Interviewer: The target is dihydropteroate synthase from Pseudomonadota: MPDDKPTKRPITGPAPRWAGFVLDRPHVMGILNVTADSFSDAGCYLTAEAAVEAGRAMAGAGADIIDVGGESTRPGASETPPAIEQARVIPVIRALAETGCVVSVDTRHAATMAAALDAGARIVNDVSGLAHDPASAPLVAARGCPVVLMHMRGTPATMASLARYADVVSEVASELSGLVAAALAAGIRRELIVLDPGFGFAKNPAQSVALLRDLPRLRALGFPLLAGLSRKGVIGALSGEREPAQRTPGSLAAGLWAVANGASILRVHDVAETVQALRVWHAIETAL

The starting minibinder is: SKEQQRQLLLEIAKLLQRKEYLRLYEEEDPTDEVREAIEETKEAIKEVKRLYLKVKKEDEENDN

The two are predicted to dock like this:
Amino acid sequence: MPDDKPTKRPITGPAPRWAGFVLDRPHVMGILNVTADSFSDAGCYLTAEAAVEAGRAMAGAGADIIDVGGESTRPGASETPPAIEQARVIPVIRALAETGCVVSVDTRHAATMAAALDAGARIVNDVSGLAHDPASAPLVAARGCPVVLMHMRGTPATMASLARYADVVSEVASELSGLVAAALAAGIRRELIVLDPGFGFAKNPAQSVALLRDLPRLRALGFPLLAGLSRKGVIGALSGEREPAQRTPGSLAAGLWAVANGASILRVHDVAETVQALRVWHAIETAL
Amino acid sequence: SKEQQRQLLLEIAKLLQRKEYLRLYEEEDPTDEVREAIEETKEAIKEVKRLYLKVKKEDEENDN
């Protein structure tokens, strides 16, 4: 097939450029979580080798970006010391970047951002929207790197108790605008910013559905959107599937909805499946 | 062979991902069956790592 990646129907005006991409079609960000192994130092190196091979496989399956993280951000997760986080992710980032992969670092720690960018990461993806570490926004500004700002209230450890909204779509839009204002004030250029609604971060399933249904209201803020829906609790709540590893069909459905409603980037576990689904969707959208 | 090494690394990556997903499932549905699956996955990771290191050593010896 001459075009192996689907293109979203153009919005009026030229498609935005971000991180070296023209966002005239949905882009796929593959999730690569690097965990420590409890075995010897040799076991730690082997975990990094396996992560690198998985990242290469995701790129080969069509991921545009490999998002490498070494800290859990799930509800209740405690903060990982930055030195441990760096030991997990920097070797993987360096190896993937050296093979030509576009790499994003998933971190809220400025020290890890700096080390990852030095190792060849192109993008900073911060679940705190650069709010966790006061050194992050100045660092991103000084480096001039692309950034994803995600909406969350509190931290992964505290966020479940903060999922209380009078109007979740309006409040998330307002709070994302605040993150943008802070980033711009720090000197981060507007064209470097992508926004992420943070599905499941300080939102219960009903709140996540409301955001997903009204995603165009968030797109109206004037920034490209990244949607991370893959295998999340909202998929389980809607589908009845309690096992996250079995949530691929629901994740694909939610991802296609997000793309149809303004998302430019999907953050996914199932790269090959997502790429296939996007190709079918694009072919249908562009059929005459 | 190098292809064997690559296949074993991919299997390690799949098992690590499975362990992480089972831990998520345990948080939502803490049963003995889920806990047992986590422990089985940990043991499988150990065995595949051992096999990978064995194949890698054998390949290095054959290359010499």
């Amino acid at each position: 097939m001459p075009d192996d990646k689907p293109t979203k129907r153009p919005i009026t005006g030229p498609a935005p450029r971000w991180a070296g991409f023209v966002l005239d079609r949905p882009h796929v960000m593959g999730i690569l979580n690097v965990t420590a192994d409890s075995f010897s130092d040799a076991g730690c190196y082997l975990t990094a080798e396996a992560a690198v091979e998985a990242g290469r496989a995701m790129a080969g399956a069509g991921a545009d970006i490999i998002d490498v993280g070494g800290e859990s951000t799930r509800p209740g997760a405690s903060e990982t010391p930055p030195a441990i986080e760096q030991a997990r992710v920097i070797p993987v980032i360096r190896a993937l970047a050296e093979t030509g992969c576009v790499v994003s670092v998933d971190t809220r720690h400025a020290a890890t951002m700096a080390a990852a960018l030095d190792a060849g990461a192109r993008i900073v993806n911060d679940v705190s929207g650069l709010a966790h570490d006061p050194a992050s926004a100045p660092l991103v500004a000084a480096r001039g790197c692309p950034v994803v700002l995600m909406h969350m209230r509190g931290t992964p450890a505290t966020m479940a108790s903060l999922a209380r909204y009078a109007d979740v779509v309006s409040e998330v839009a307002s709070e994302l605008s605040g993150l943008v204002a802070a980033a711009l004030a720090a000197g981060i250029r507007r064209e470097l910013i992508v926004l992420d609604p943070g599905f499941g971060f300080a939102k219960n399933p009903a709140q996540s559905v409301a955001l997903l249904r009204d995603l165009p209201r968030l797109r109206a803020l004037g920034f490209p959107l990244l949607a991370g829906l893959s295998r999340k609790g909202v998929i389980g709540a809607l589908s009845g599937e309690r096992e996250p590893a079995q949530r691929t069909p629901g994740s694909l459905a939610a991802g296609l909805w997000a793309v149809a409603n303004g998302a430019s980037i999907l953050r996914v576990h199932d790269v090959a499946e997502t790429v296939q689904a996007l190709r079918v969707w694009h072919a249908i959208e562009t059929a005459l | 062979s190098k292809e064997q090494q690559r296949q074993l690394l991919l299997e390690i990556a799949k098992l690590l991902q499975r362990k992480e997903y089972l831990r998520l499932y345990e948080e939502e549905d803490p049963t003995d069956e889920v806990r047992e699956a986590i422990e089985e996955t940990k043991e499988a990771i150990k065995e595949v790592k051992r096999l990978y290191l064995k194949v890698k050593k054998e390949d290095e010896e054959n290359d010499n």

Designer: Every structure and binding outcome here is computed, not measured.

Interviewer: How do the binder replacements Gln17Arg, Glu20Leu and Lys56Glu affect complex formation?

Designer: The start has no reliable placement on the target, so its contacts are unknown. Complex formation is predicted to be disfavoured. This design is also poorly placed, leaving no structural explanation.

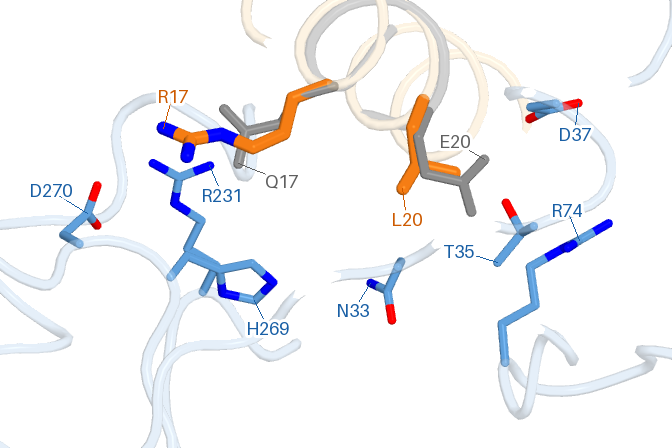
Glu20Leu and Gln17Arg, old side chains gray and new orange, with target residues including Arg74, Arg231 and His269 in blue. The close-ups each come from a single predicted structure, whose polar contacts are dashed; only those that persist from model to model count as bonds in the text.

Interviewer: Is Glu28Tyr, in the binder's first helix, going to bind worse than the start?

Designer: Yes, worse, by prediction. Neither version docks convincingly enough to say why.

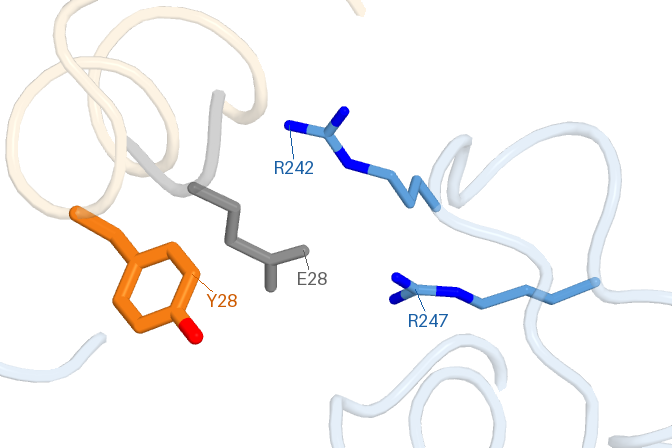
Glu28Tyr with target Arg242 and Arg247.

Interviewer: Where does a design with Leu9Val, Tyr21Trp and Glu28Gln stand?

Designer: Behind the start in predicted binding, again without trustworthy contacts. The start remains the running best.

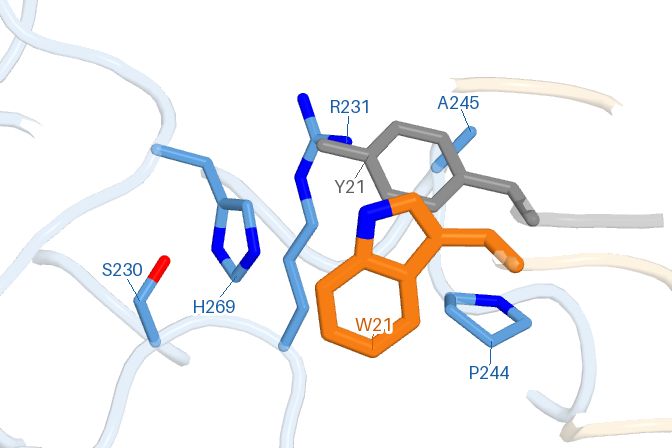
Tyr21Trp with target Arg231, Pro244, Ala245 and His269.

Interviewer: Does combining Lys19Leu, Leu24Gln and Tyr25Gln in the first helix lose affinity?

Designer: No, it gains predicted affinity and becomes the running best. The binder now has a defined position: Leu19 grazes target Asp37, Gln24 rests against target Arg74, and Gln25 finds no consistent partner. Glutamines may suit this charged region better than hydrophobic side chains, but no single replacement can be credited.

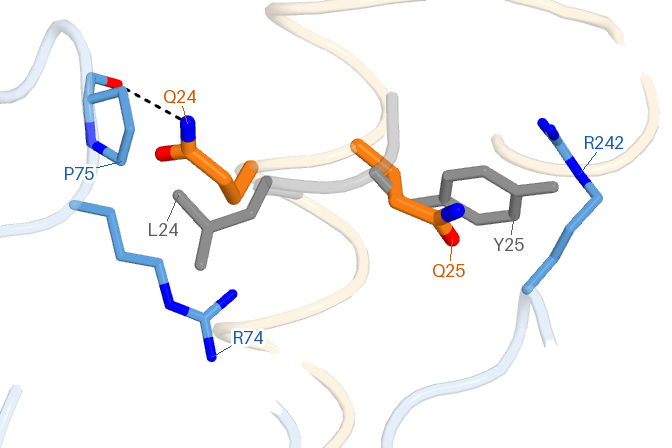
Leu24Gln and Tyr25Gln with target Arg74, Pro75 and Arg242, the old binder overlaid on the new pose.

Interviewer: What does Gln17Asp do to complex formation?

Designer: Binder Gln17 only brushes target Arg231 and His269. Complex formation is predicted to be strongly disfavoured, and the binder loses its reliable placement. Those light contacts don't explain so large an effect.

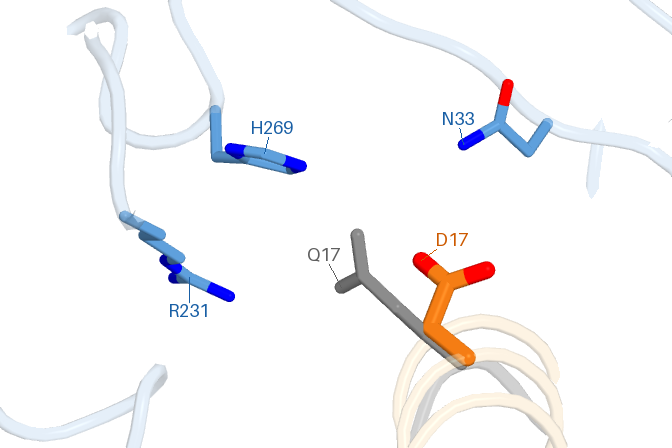
Gln17Asp overlaid on the earlier pose, with target Asn33, Arg231 and His269.

Interviewer: Is Leu9Asn going to bind worse?

Designer: Binder Leu9 lies against Glu49, Ala50 and Glu53 on a target helix. Yes, the prediction is far worse, with no dependable docking. Leucine probably covers the alanine and the glutamates' carbon stems, a job poorly suited to a polar amide.

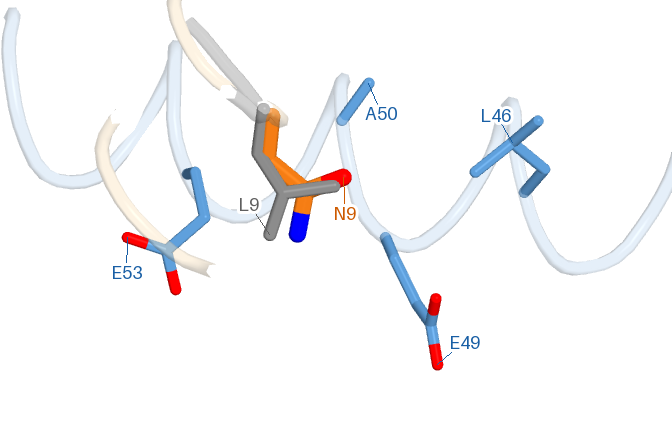
Leu9Asn with target Leu46, Glu49, Ala50 and Glu53.

Interviewer: Where does Glu27Ala stand relative to the running best?

Designer: Binder Glu27, late in the first helix, has no lasting target contact. The design is far ahead in predicted binding and is carried forward. Ala27 has no partner either, but binder Tyr21 gains a hydrogen bond to target Arg231 and packing against it and Ala245. Binder Leu10 and Gln24 leave target Ala54 and Arg74, respectively. The benefit seems indirect: alanine favours helices, and removing one of several neighbouring negative charges may help the binder settle differently.

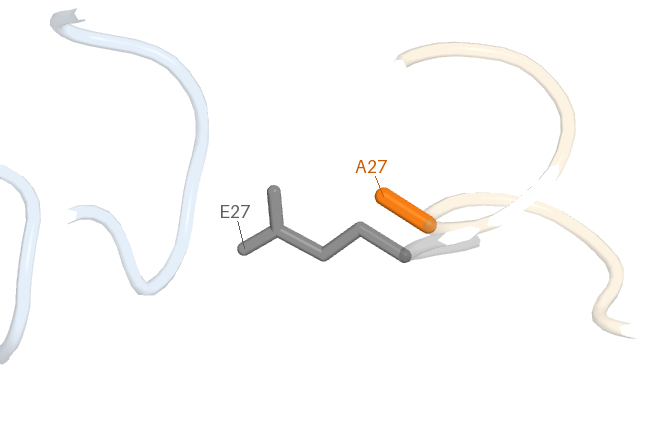
Glu27Ala, the old binder overlaid on the new pose, with no target residue near enough to draw.

Interviewer: Does Tyr21Asp with Tyr52His lose affinity?

Designer: Binder Tyr21 hydrogen-bonds to target Arg231 and also contacts Pro244, Ala245 and His269. Tyr52, on the binder's second helix, touches target Leu46 and hydrogen-bonds to Glu49. No, predicted affinity rises, making this the running best.

Asp21 forms a salt bridge with Arg231 and still touches Ala245. His52 keeps Leu46, although target Glu49 loses both that hydrogen bond and its salt bridge to binder Lys56. The new charge pair plausibly helps, but neither replacement is isolated.

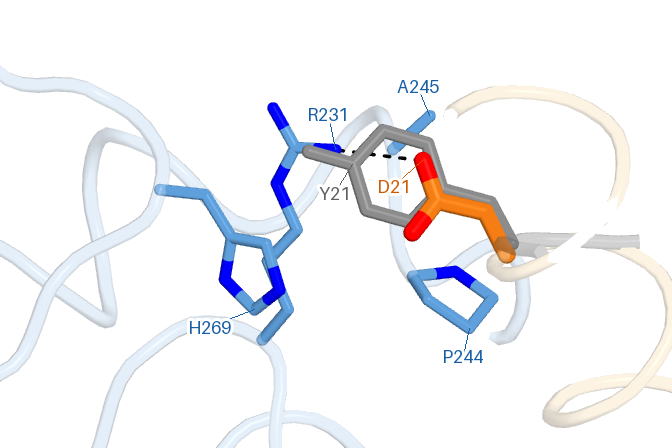
Tyr21Asp with target Arg231, Pro244, Ala245 and His269.

Interviewer: How do Ile12Leu and Gln17Met affect complex formation?

Designer: Binder Ile12 sits against target Ala50, while Gln17 skims target Arg231 and His269. Complex formation is predicted to be heavily disfavoured. Leu12 contacts target Leu46 as well as Ala50, Met17 grazes target Met58 and Arg231, and binder Lys49 loses its hydrogen bond to target Thr47. Either altered packing or lost polarity could be responsible.

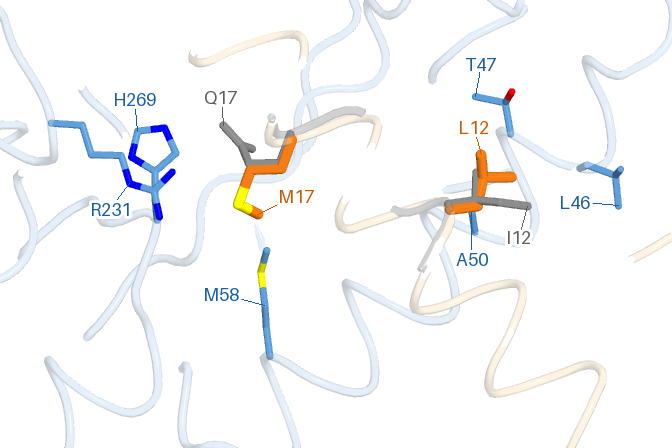
Ile12Leu and Gln17Met with target Leu46, Ala50, Met58 and Arg231.

Interviewer: Is Lys42Ile going to bind worse?

Designer: Lys42, on the binder's second helix, leans on Phe39 in a target loop. No, it is predicted to bind about equally, and the running best keeps lysine. Isoleucine meets the same ring, suggesting that this contact depends more on hydrocarbon surface than on charge.

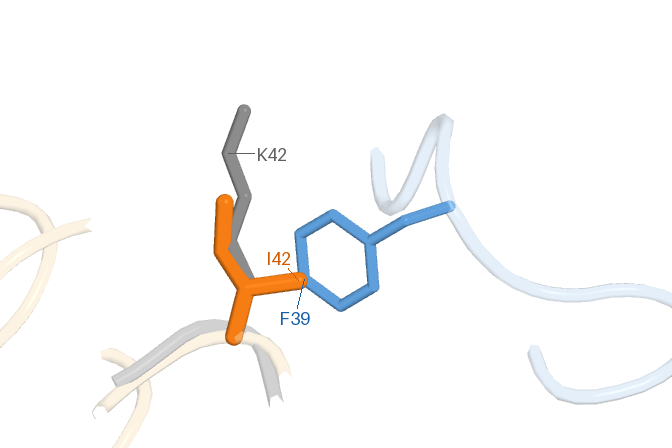
Lys42Ile with target Phe39.

Interviewer: Where does Glu28Ile with Asp29Ala stand?

Designer: Binder Glu28 ends the first helix and forms a salt bridge with target Arg247. Asp29, in the following loop, forms another with target Arg242. The design falls far behind in predicted binding.

Both bridges disappear: Ile28 just reaches target Pro75, and Ala29 has no regular partner. Binder Asp21 and Gln24 also lose contacts. New interactions from binder Gln17 and Arg18 apparently cannot make up for leaving the target's arginines without these acids.

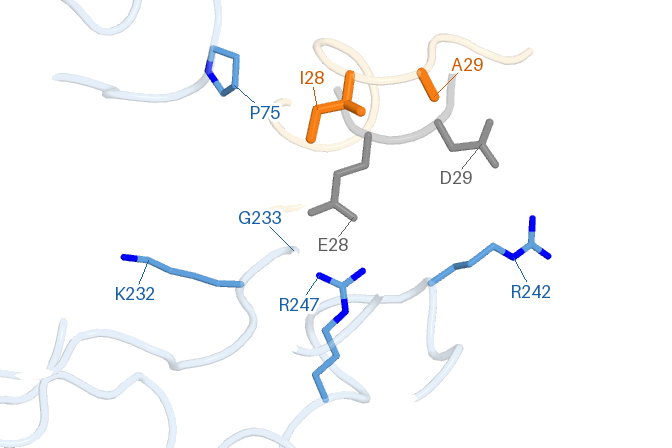
Glu28Ile and Asp29Ala with target Pro75, Arg242 and Arg247.

Interviewer: Does Arg6Met with Glu28Ile lose affinity?

Designer: Binder Arg6 lies against target Glu53, and Glu28 pairs with target Arg247. Yes, predicted affinity drops sharply. Met6 only brushes Glu53, Ile28 only brushes target Gly233, and binder Gln24 again loses its hold on target Arg231 and Pro244. Since the binder retains Asp29 here, suspicion falls on the missing Glu28 bridge, though Arg6Met may contribute.

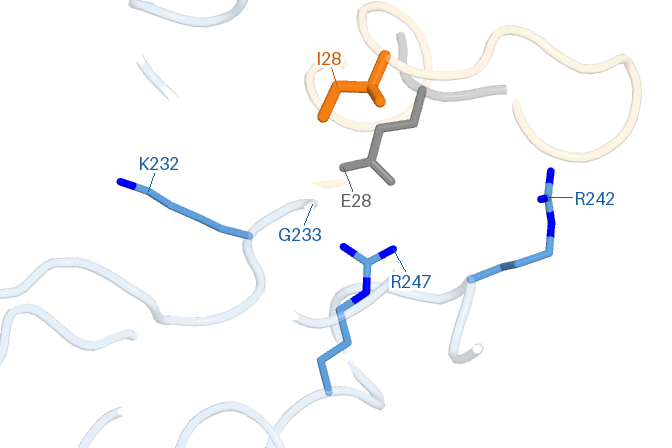
Glu28Ile with target Lys232, Gly233, Arg242 and Arg247.

Interviewer: What do Glu28Gln and Lys49Arg do to complex formation?

Designer: Binder Glu28 bridges to target Arg247. Binder Lys49 contacts target Gly43 and Leu46, hydrogen-bonding to the Gly43 backbone and Thr47. Complex formation is predicted to be disfavoured.

Neutral Gln28 finds no stable partner, while Arg49 keeps the packing without the hydrogen bonds. The second helix also loses contacts with target Phe39 and Leu46. Even these similar side chains may lack the required charge or geometry, though their effects can't be separated.

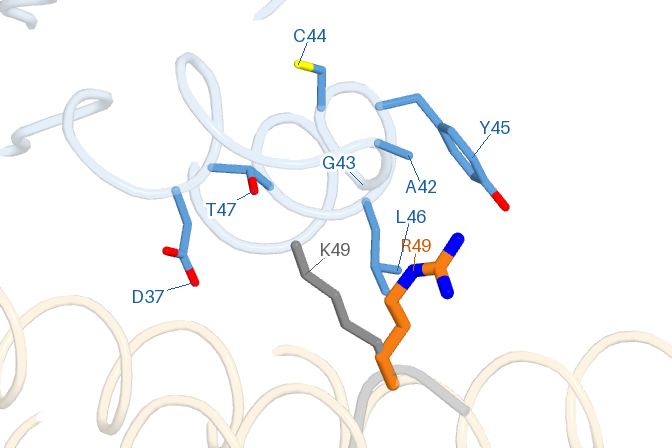
Lys49Arg with target Gly43, Leu46 and Thr47.

Interviewer: Is Leu10His with His52Tyr going to bind worse?

Designer: Binder Leu10 touches target Glu53, and His52 touches target Leu46. Yes, it is predicted to bind worse. His10 hardly reaches Glu53. Binder Tyr52 and Lys56 regain their bonds to target Glu49, but binder Lys42 and Ile45 leave target Phe39. Weaker packing may outweigh the recovered polar contacts, with either replacement potentially responsible.

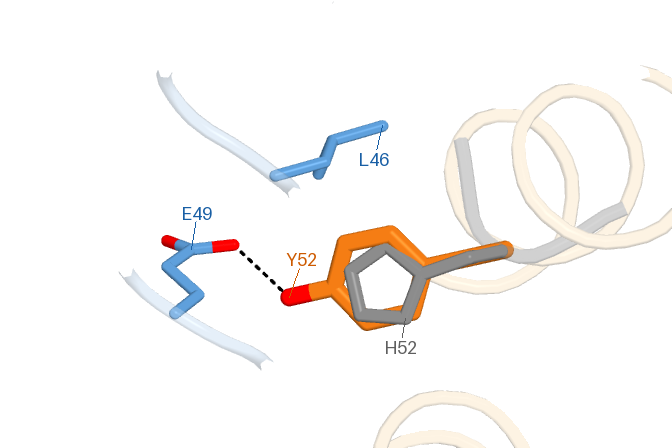
His52Tyr with target Leu46 and Glu49.

Interviewer: Where does Leu9Asn with Gln24Lys stand?

Designer: Binder Leu9 covers target Glu49, Ala50 and Glu53. Binder Gln24 hydrogen-bonds to the backbone of target Arg231 and rests on Pro244. The design is far behind in predicted binding.

Asn9 keeps the same neighbours, Lys24 keeps Pro244 but loses the hydrogen bond, and binder Ile45 leaves target Phe39. Leu9Asn already fares badly alone, so its polarity is a likely cause. A lysine near the target's arginines may add repulsion.

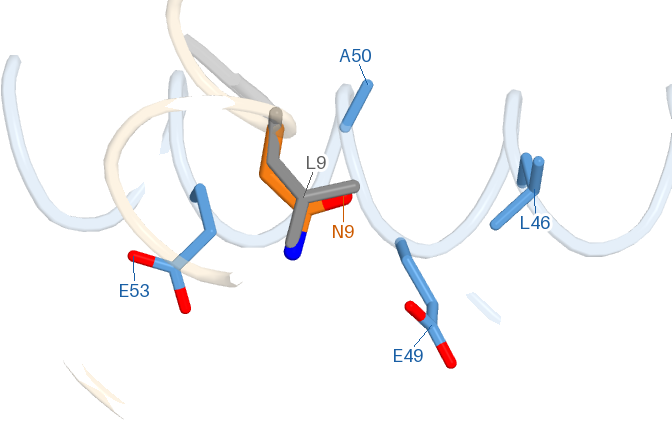
Leu9Asn with target Leu46, Glu49, Ala50 and Glu53.

Interviewer: Which design is best overall?

Designer: The one carrying Lys19Leu, Tyr21Asp, Leu24Gln, Tyr25Gln, Glu27Ala and Tyr52His. Its interface is confidently modelled, and its predicted binding is far better than the start's.

Its sequence is: SKEQQRQLLLEIAKLLQRLEDLRQQEAEDPTDEVREAIEETKEAIKEVKRLHLKVKKEDEENDN

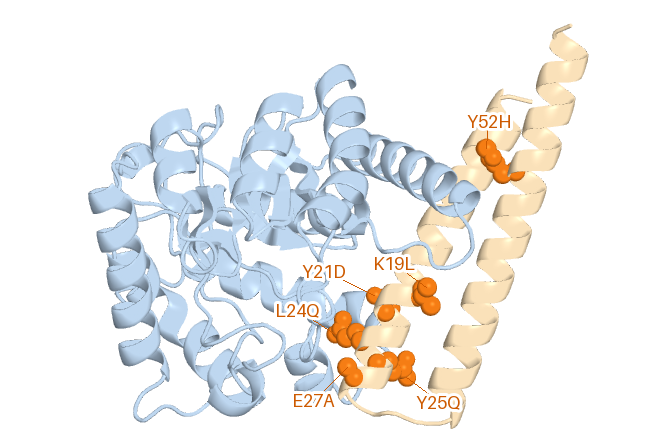
The final complex, target pale blue and binder pale orange, with side chains that differ from the start as orange spheres.

Interviewer: What does this target want from a binder?

Designer: The predictions favour acids facing its arginines: binder Asp21, Glu28 and Asp29 pair with target Arg231, Arg247 and Arg242, respectively, and binder Glu20 with target Arg74. They also favour hydrophobic packing, most clearly from binder Leu9, joined by Leu10, Ile12 and Ala13 along the target helix bearing Ala50 and Glu53. On the binder's second helix, His52 and Leu53 cover target Leu46, and either lysine or isoleucine at 42 suits target Phe39. Binder Gln24 and Lys49 supply hydrogen bonds to the target backbone, while alanine is preferred to glutamate at 27, outside the contact surface.

The predictions argue against asparagine at binder position 9 and aspartate at 17. They also discourage removing the acid at 28 or the hydrogen bonds at 24 and 49, though that evidence comes mostly from combined replacements.